# Nanobody variants against UPF0235 protein KGA66_21105

The target is UPF0235 protein KGA66_21105 from Actinomycetes.

Target sequence: MTPPRPHGLPSGHHEQRREDRSSPDMRVAIRVKPGASRTKVGGSYGAGAALIVAVSERAVDGKATEAALKALADAIGVARRKVRLVSGVNSRDKLVEILDPPSGLAHRLETLRAG

Starting nanobody, with each chain numbered sequentially: QVQLVESGGGLVQPGGSLRLSCVASGFTFSSFSYMEMGWFRQAPGKEREGLSRIPLGKFNYTSYSDSVKGRFTISRDNAKNTVYLQMNSLKPEDTAVYYCARATGLYYTWDSYNYWGQGTQVTVSS

Here is the predicted structure of the unmutated complex.
């Protein structure tokens, strides 16, 4: 059974940014680990299996968040501008949106989560 | 066994309201921070249409299709393991079977919904 593909998925109840594109986007749950000895995207966190994104930046003034989004973009081979934080601004648990995801991205993310 | 059971459908006049419920069993909303629930509908002769999505756990990012934005509201009650769809300003075009569904895994797209309820009929008619 294949679910339908909605158009123009809008922003949510809490006045999140409205999405006005017609293509479906992919949402990815990540767990950011700031202050790591090196940047690494891989492994899973928790029962929900969030993808671990470790960065060397400290959790100060959004530096760890920006580093995590860049590291994720690099790891999945997409432009940084296609990686958007949609929830979890002040949390290590973040929901990220990948705009116009390339085919095969789901398998790449599963591979990263496993490793 | 994951089970999703919709209820709250029925016959309603144009301009009226209904509140749908989706009770989940076989998992707990609070135990899986990175799952997503959604509401879909399918009218006769049409493709199934995604309406709204809500992440479980701590995320508070909801989203809506253009066809229902401003009229429908998705919400959840973790203690009751239940997702709701409040449907206001109903139109005859909203007549359909309504389904709740769950996506799991690392990512959430409209194609990622793996578990489906049996559906509840909503009929908007004079």
């Amino acid at each position: 059974m294949t679910p339908p593909r909605p158009h123009g998925l809008p922003s949510g109840h809490h006045e999140q940014r409205r999405e006005d594109r017609s293509s479906p986007d992919m949402r990815v749950a990540i767990r950011v680990k700031p202050g790591a000895s090196r940047t690494k995207v891989g492994g899973s966190y928790g029962a929900g299996a969030a993808l671990i994104v470790a960065v060397s930046e400290r959790a100060v003034d959004g530096k760890a968040t920006e580093a995590a989004l860049k590291a994720l973009a690099d790891a999945i081979g997409v432009a940084r501008r296609k990686v958007r934080l949609v929830s979890g601004v002040n949390s290590r648990d973040k929901l990220v949106e990948i705009l116009d995801p390339p085919s095969g991205l789901a398998h790449r993310l599963e591979t990263l989560r496993a490793g | 066994q994951v089970q999703l059971v919709e209820s709250g459908g029925g016959l309603v006049q144009p301009g009226g309201s209904l509140r749908l419920s989706c009770v989940a069993s076989g998992f707990t909303f609070s135990s899986f921070s990175y799952m997503e629930m959604g509401w879909f509908r399918q009218a006769p002769g049409k493709e199934r249409e995604g309406l709204s999505r809500i992440p479980l756990g701590k995320f508070n990012y909801t989203s809506y299709s253009d066809s229902v934005k401003g009229r429908f509201t998705i919400s959840r009650d973790n203690a009751k393991n239940t997702v709701y769809l409040q449907m206001n300003s109903l139109k005859p075009e909203d007549t359909a079977v309504y389904y709740c569904a769950r996506a799991t895994g690392l990512y959430y797209t409209w194609d990622s919904y793996n578990y489906w309820g049996q559906g509840t009929q909503v009929t908007v008619s004079s």

All structures and binding effects here are predictions, so experiments might show otherwise.

## 1. Gly105Tyr, Tyr107Thr

Do Gly105Tyr and Tyr107Thr, in the binder's CDR3 loop, reduce binding?

Result: Yes, predicted binding falls sharply. Binder Gly105 grazes target Gly48, while binder Tyr107 rests on target Met26, Ala106 and Leu109. The mutant cannot be placed reliably. Crowding at 105 or lost nonpolar contact at 107 may be responsible. The starting design remains the current lead.

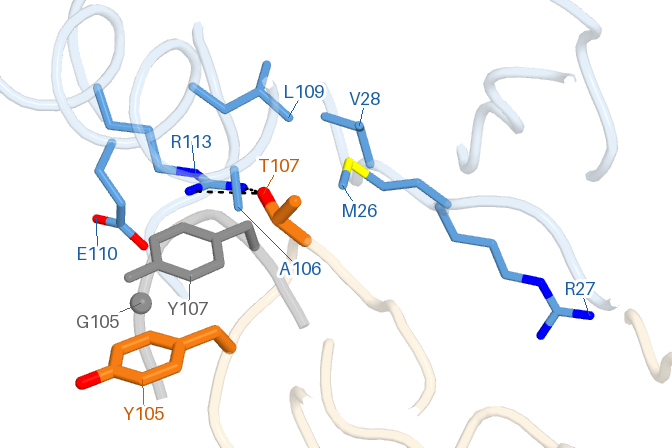
Tyr107Thr and Gly105Tyr, with old side chains gray, new ones orange and target residues, including Met26 and Leu109, blue. Only one of the repeated predictions is pictured each time, with dashes for its possible hydrogen bonds; the description keeps to bonds found in a majority of the models.

## 2. Thr62Lys, Thr109Ser, Trp110Gln

Is binding enhanced by Thr62Lys in CDR2 with Thr109Ser and Trp110Gln in CDR3?

Result: No, predicted binding is diminished. Binder Thr109 lies against target Met26, and binder Thr62 and Trp110 skim target Pro10 and Pro24, respectively. Serine lacks a methyl group that may suit methionine, but the mutant's placement is uncertain.

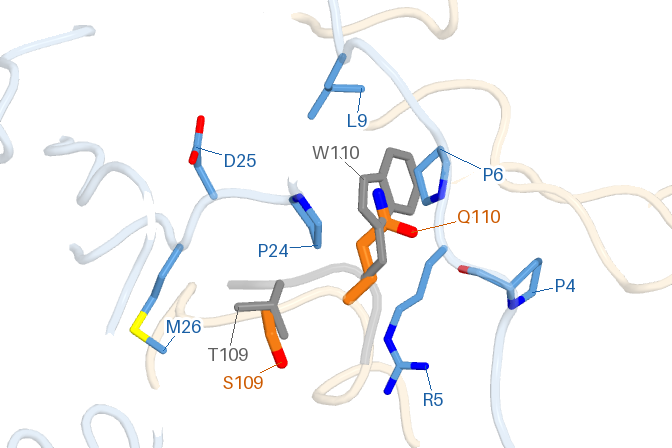
Trp110Gln and Thr109Ser overlaid on the earlier pose, with target Pro24 and Met26.

## 3. Glu36Val, Tyr61Gly

Does binding go down after Glu36Val in CDR1 and Tyr61Gly in CDR2?

Result: Yes, predicted binding goes down. Binder Glu36 forms a salt bridge with target Arg27, and binder Tyr61 covers target strand residues Arg27, Val86 and Leu95. Removing both charge and ring probably strips this patch of its partners, although no dependable pose emerges.

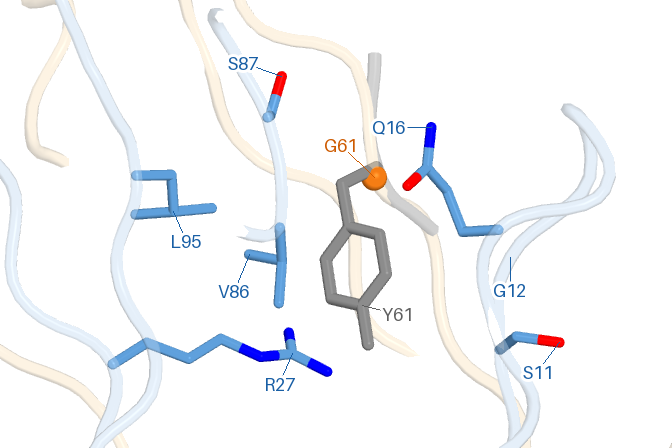
Tyr61Gly overlaid on the earlier pose, with target Arg27, Val86 and Leu95.

## 4. Phe32Leu, Asn60Gln, Tyr61His

Do Phe32Leu in CDR1 and Asn60Gln and Tyr61His in CDR2 weaken binding?

Result: Yes, modelled binding weakens greatly, and the pose is uncertain. Beforehand, binder Phe32 contacts target Ala47 and binder Asn60 brushes target Ser87. Histidine at 61, smaller and more polar than tyrosine, may cover target Val86 and Leu95 poorly.

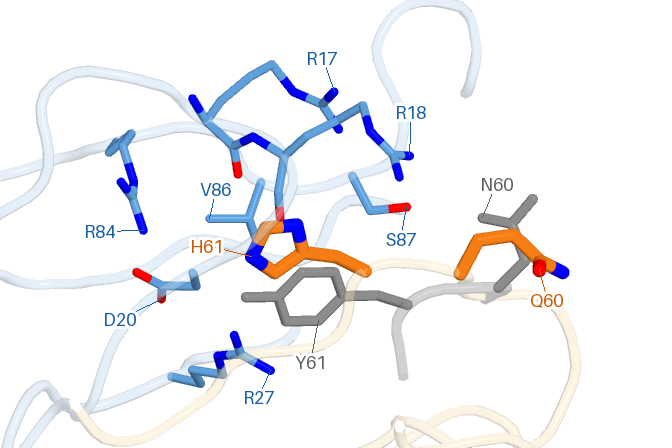
Tyr61His and Asn60Gln, with target Arg27, Val86 and Ser87.

## 5. Glu36Gly, Leu106Arg, Asp111Gly

Do Glu36Gly and the CDR3 mutations Leu106Arg and Asp111Gly give a stronger binder than the current lead?

Result: No, it is predicted to be much weaker, with no reliable placement. Binder Leu106 sits among target Val28, Leu51, Leu109, Glu110 and Arg113. Arginine may fit this partly nonpolar site badly, and glycine at 36 cannot keep the salt bridge. Binder Asp111 has no steady target contact to lose.

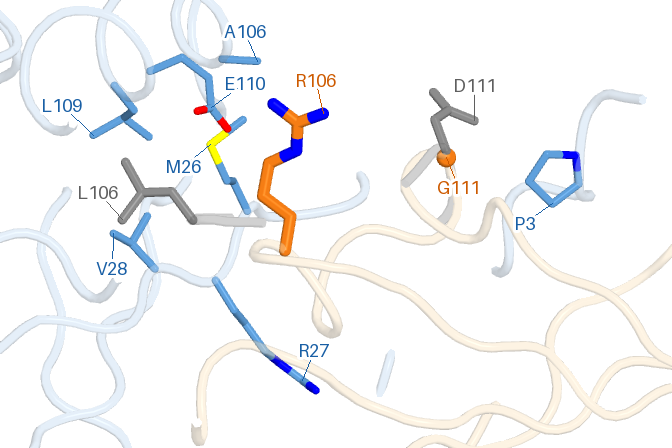
Leu106Arg and Asp111Gly overlaid on the earlier pose, with target Val28, Leu109 and Glu110.

## 6. Leu106Ala, Tyr108Ile

Do Leu106Ala and Tyr108Ile in CDR3 reduce binding?

Result: No, they greatly increase predicted binding, and this mutant becomes the current lead. Binder Ala106 keeps only the contact with target Arg113, losing even the backbone hydrogen bond to target Ala29. Binder Ile108 retains the backbone bond to target Arg27 without tyrosine's packing.

The binder shifts: its Pro55 meets target Leu95, and its Phe59 and Asn60 engage target Ser87, while its Phe32 and Tyr61 lose some packing. Smaller CDR3 side chains may let CDR2 settle better, though neither mutation can be credited alone.

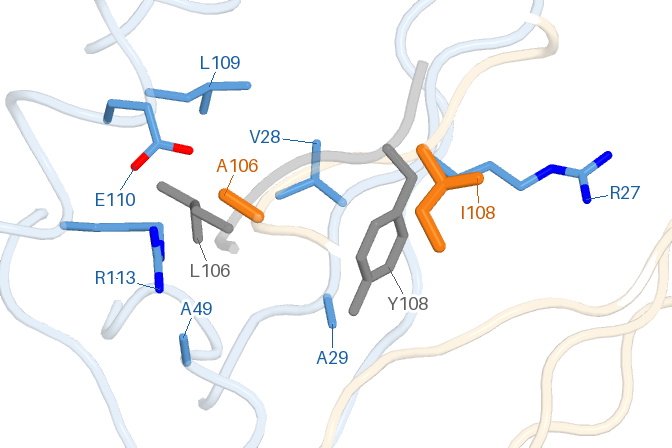
Leu106Ala and Tyr108Ile, with target Arg27, Ala29 and Arg113.

## 7. Phe32Ser, Leu56Ala, Ile108Val

Is binding enhanced by Phe32Ser, Leu56Ala and Ile108Val?

Result: No, predicted binding is greatly diminished. Binder residue 32 still only brushes the target, 56 in CDR2 makes no lasting contact, and 108 keeps its backbone bond. As the pose shifts, binder Asn60 loses its hydrogen bond to target Ser87, but binder Ala106 gains one to target Ala29. These contacts offer no clear explanation.

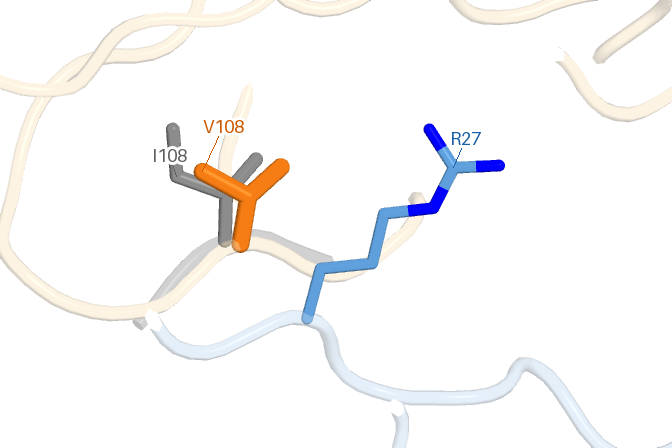
Ile108Val, with target Arg27.

## 8. Ser33Pro, Pro55Ala, Ile108Val

Does binding go down after Ser33Pro, Pro55Ala and Ile108Val?

Result: No, predicted binding goes up instead, making this the current lead. In CDR1, Pro33 nestles against target loop residues Ala47 and Gly48, where serine made only glancing contact. In CDR2, Ala55 largely releases target Leu95, which binder Tyr61 now reaches.

Binder Val108 keeps the backbone bond to target Arg27 and binder Ala106 gains one to target Ala29, although binder Ser63 loses its bond to that arginine. Proline may help by stiffening CDR1, but its effect is not isolated.

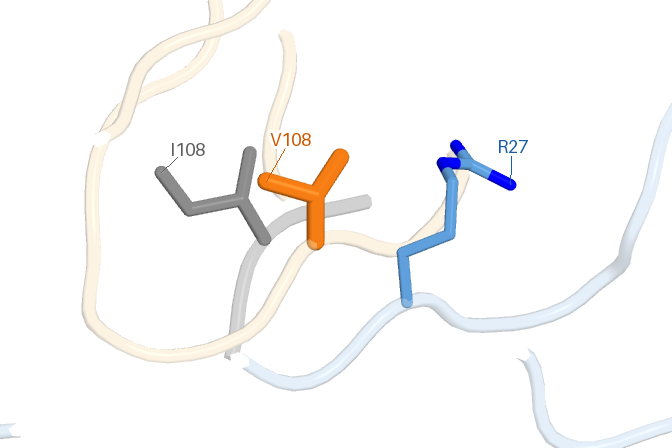
Ile108Val, with target Arg27.

## 9. Asn60Gln, Val108Trp

Do Asn60Gln and Val108Trp weaken binding?

Result: Yes, computed binding weakens greatly. Both binder positions keep their hydrogen bonds, and Trp108 adds contact with target Arg27 and Leu95. Binder Tyr34, however, leaves target Leu95 for Gly48 and Ala50, suggesting that the bulky indole disturbs neighbouring packing.

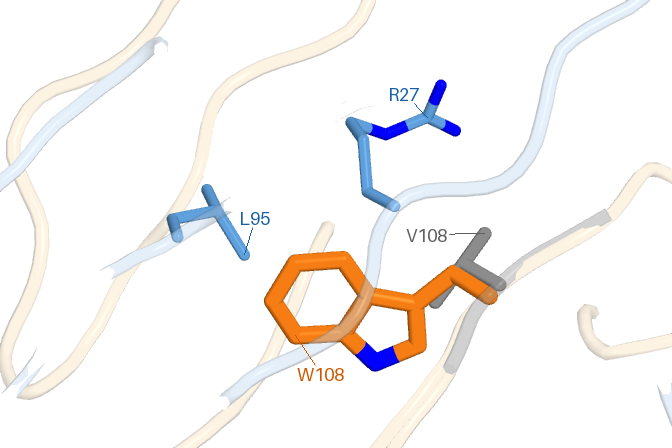
Val108Trp, with target Arg27 and Leu95.

## 10. Arg53Phe, Tyr61Phe

Do Arg53Phe and Tyr61Phe in CDR2 give a stronger binder than the current lead?

Result: No, predicted binding is about equivalent, so neither is kept. Binder Phe53 touches target Arg27 without arginine's like charge. Binder Phe61 preserves tyrosine's packing and reaches target Glu97, suggesting that the ring matters more than the hydroxyl.

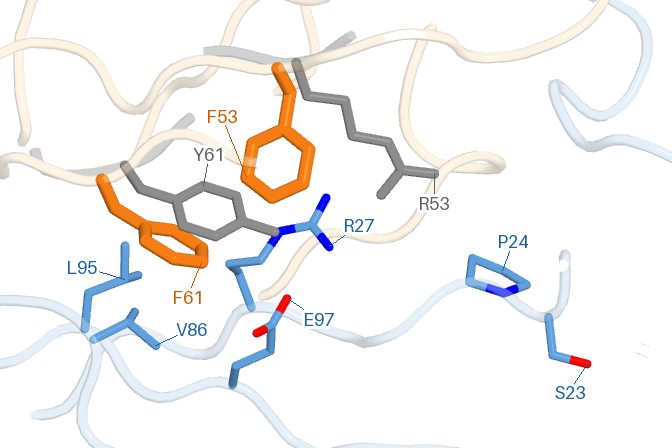
Tyr61Phe and Arg53Phe, with target Arg27, Val86, Leu95 and Glu97.

## 11. Pro33Ile, Arg53His, Asp111Trp

Do Pro33Ile, Arg53His and Asp111Trp reduce binding?

Result: Yes, predicted binding drops steeply. Binder Ile33 trades target Ala47 and Gly48 for Tyr45, binder His53 scarcely reaches target Arg27, and binder Trp111 finds no steady partner. Binder Asn60 also loses its bond to target Ser87. These losses may outweigh a new hydrogen bond from binder Tyr61 to target Arg27.

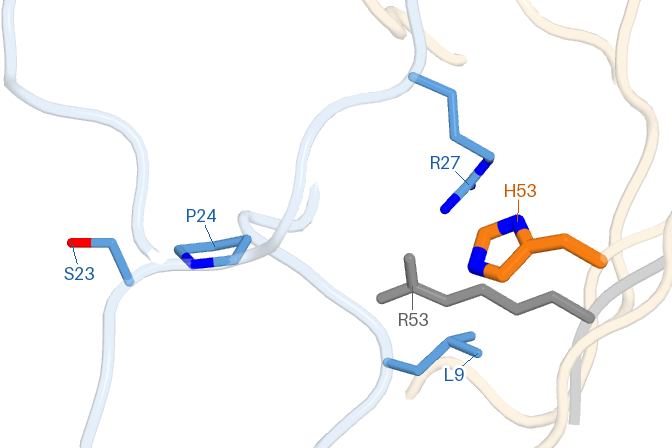
Arg53His, with target Pro24 and Arg27.

## 12. Glu36Met, Ala106Gly, Thr109Ile

Is binding enhanced by Glu36Met, Ala106Gly and Thr109Ile?

Result: No, modelled binding is greatly diminished, with no trustworthy pose. Methionine cannot form the salt bridge to target Arg27, glycine removes the methyl beside target Arg113, and isoleucine enlarges the side chain at target Met26. Any of these could contribute.

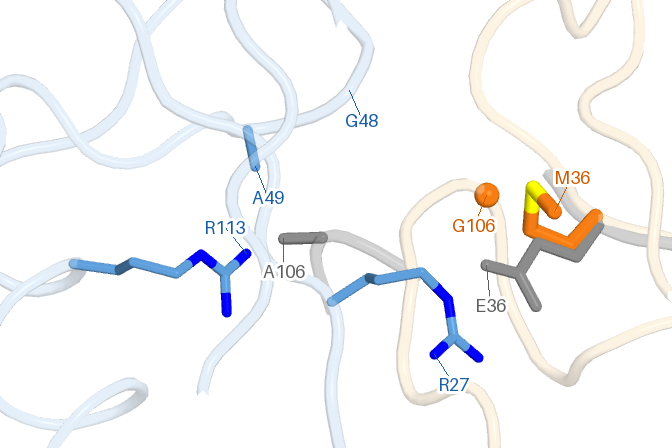
Ala106Gly and Glu36Met overlaid on the earlier pose, with target Arg27 and Arg113.

## 13. Thr109Val, Asp111Met, Asn114Leu

Does binding go down after Thr109Val, Asp111Met and Asn114Leu in CDR3?

Result: No, predicted binding stays roughly level, and the current lead stands. Binder Val109, shaped like threonine, still meets target Met26. Binder Met111 reaches target Leu9, while binder residue 114 remains unengaged. Losses elsewhere, including the backbone bond to target Ala29, may offset the added contact.

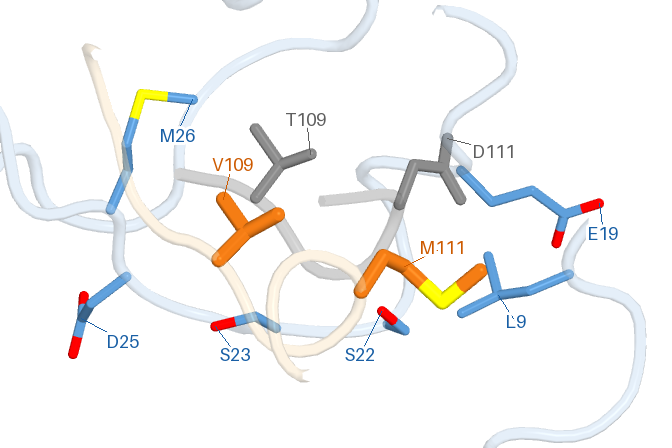
Thr109Val and Asp111Met, with target Leu9 and Met26.

## 14. Val108Pro, Ser112Ala

Do Val108Pro and Ser112Ala in CDR3 weaken binding?

Result: Yes, they are predicted to. Binder Pro108 still bonds to target Arg27, and binder residue 112 has no steady contact either way. However, binder Ala106 releases target Ala29 and Arg113, and binder Tyr107 loses a hydrogen bond to target Glu110. Proline's constrained backbone may misalign its neighbours.

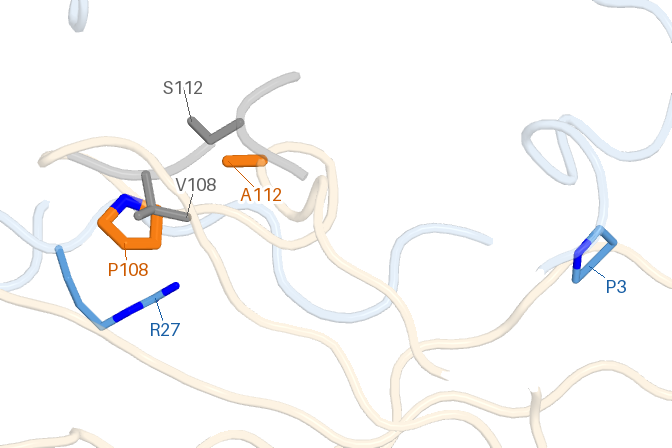
Val108Pro and Ser112Ala, with target Pro3 and Arg27.

## 15. Phe32Ser, Val108Ile

Do Phe32Ser and Val108Ile give a stronger binder than the current lead?

Result: No, predicted binding is about equivalent, and neither is kept. Binder residue 32 stays unengaged, and both branched side chains at 108 allow the backbone bond to target Arg27. This tolerance tentatively implicates Leu56Ala in mutant 7, although the backgrounds differ.

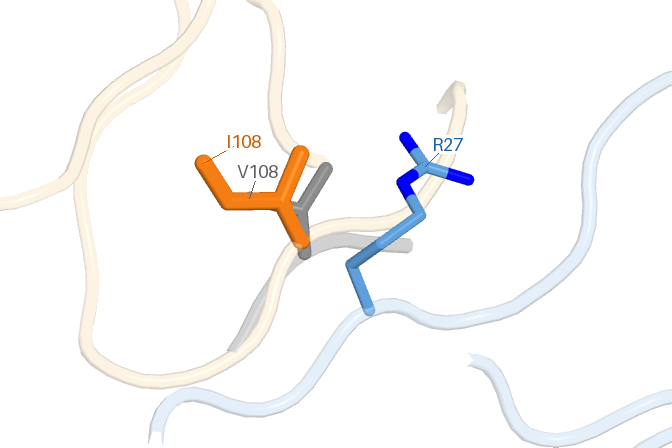
Val108Ile, with target Arg27.

## 16. Phe32Gly, Tyr107Ile

Do Phe32Gly and Tyr107Ile reduce binding?

Result: No, they increase predicted binding, and this mutant becomes the current lead. Binder Gly32 lightly touches target Gly48. Binder Ile107 holds target Met26 and helix residues Ala106, Leu109 and Glu110, giving up target Val28 and the hydrogen bond to Glu110. A compact hydrophobe may suit this patch, or glycine may relax CDR1; the two effects cannot be separated.

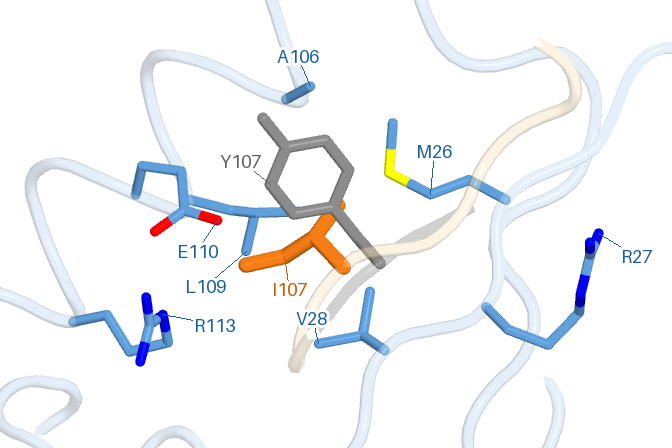
Tyr107Ile, with target Met26, Ala106, Leu109 and Glu110.

## What this target wants from a binder

Mutant 16 is the best overall, with far stronger predicted binding than the start. It carries Phe32Gly, Ser33Pro, Pro55Ala, Leu106Ala, Tyr107Ile and Tyr108Val, and its interface is modelled with confidence.

Final sequence: QVQLVESGGGLVQPGGSLRLSCVASGFTFSSGPYMEMGWFRQAPGKEREGLSRIALGKFNYTSYSDSVKGRFTISRDNAKNTVYLQMNSLKPEDTAVYYCARATGAIVTWDSYNYWGQGTQVTVSS

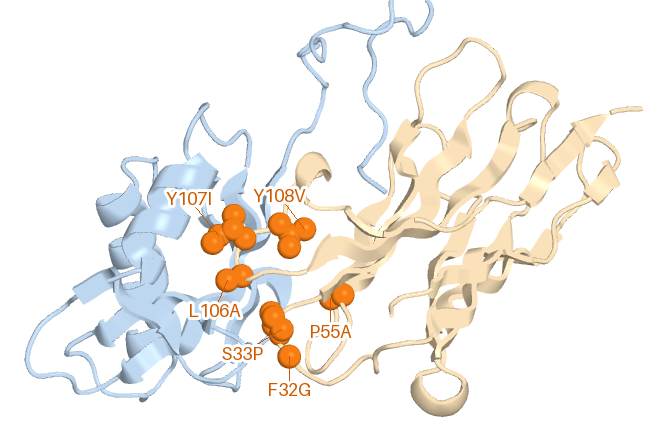
The final complex, with the target pale blue, the binder pale orange and side chains that differ from the start as orange spheres.

The predictions favor compact CDR3 side chains on a backbone paired with target Arg27 and Ala29: alanine at binder position 106, a hydrophobe such as isoleucine at 107, valine or isoleucine at 108, and threonine or valine at 109.

They also favor binder Glu36 opposite target Arg27, tyrosine or phenylalanine at 61 over target Val86 and Leu95, and proline at 33. In the final model, binder Tyr34 and Phe59 also cover target Leu95, binder Lys58 pairs with target Asp93, and binder Asn60 bonds to target Ser87.

The predictions disfavor removing the binder's charge at 36, or placing glycine or histidine at 61, arginine or glycine at 106, and tryptophan or proline at 108. Because every mutant combines mutations, these single-position preferences remain inferences.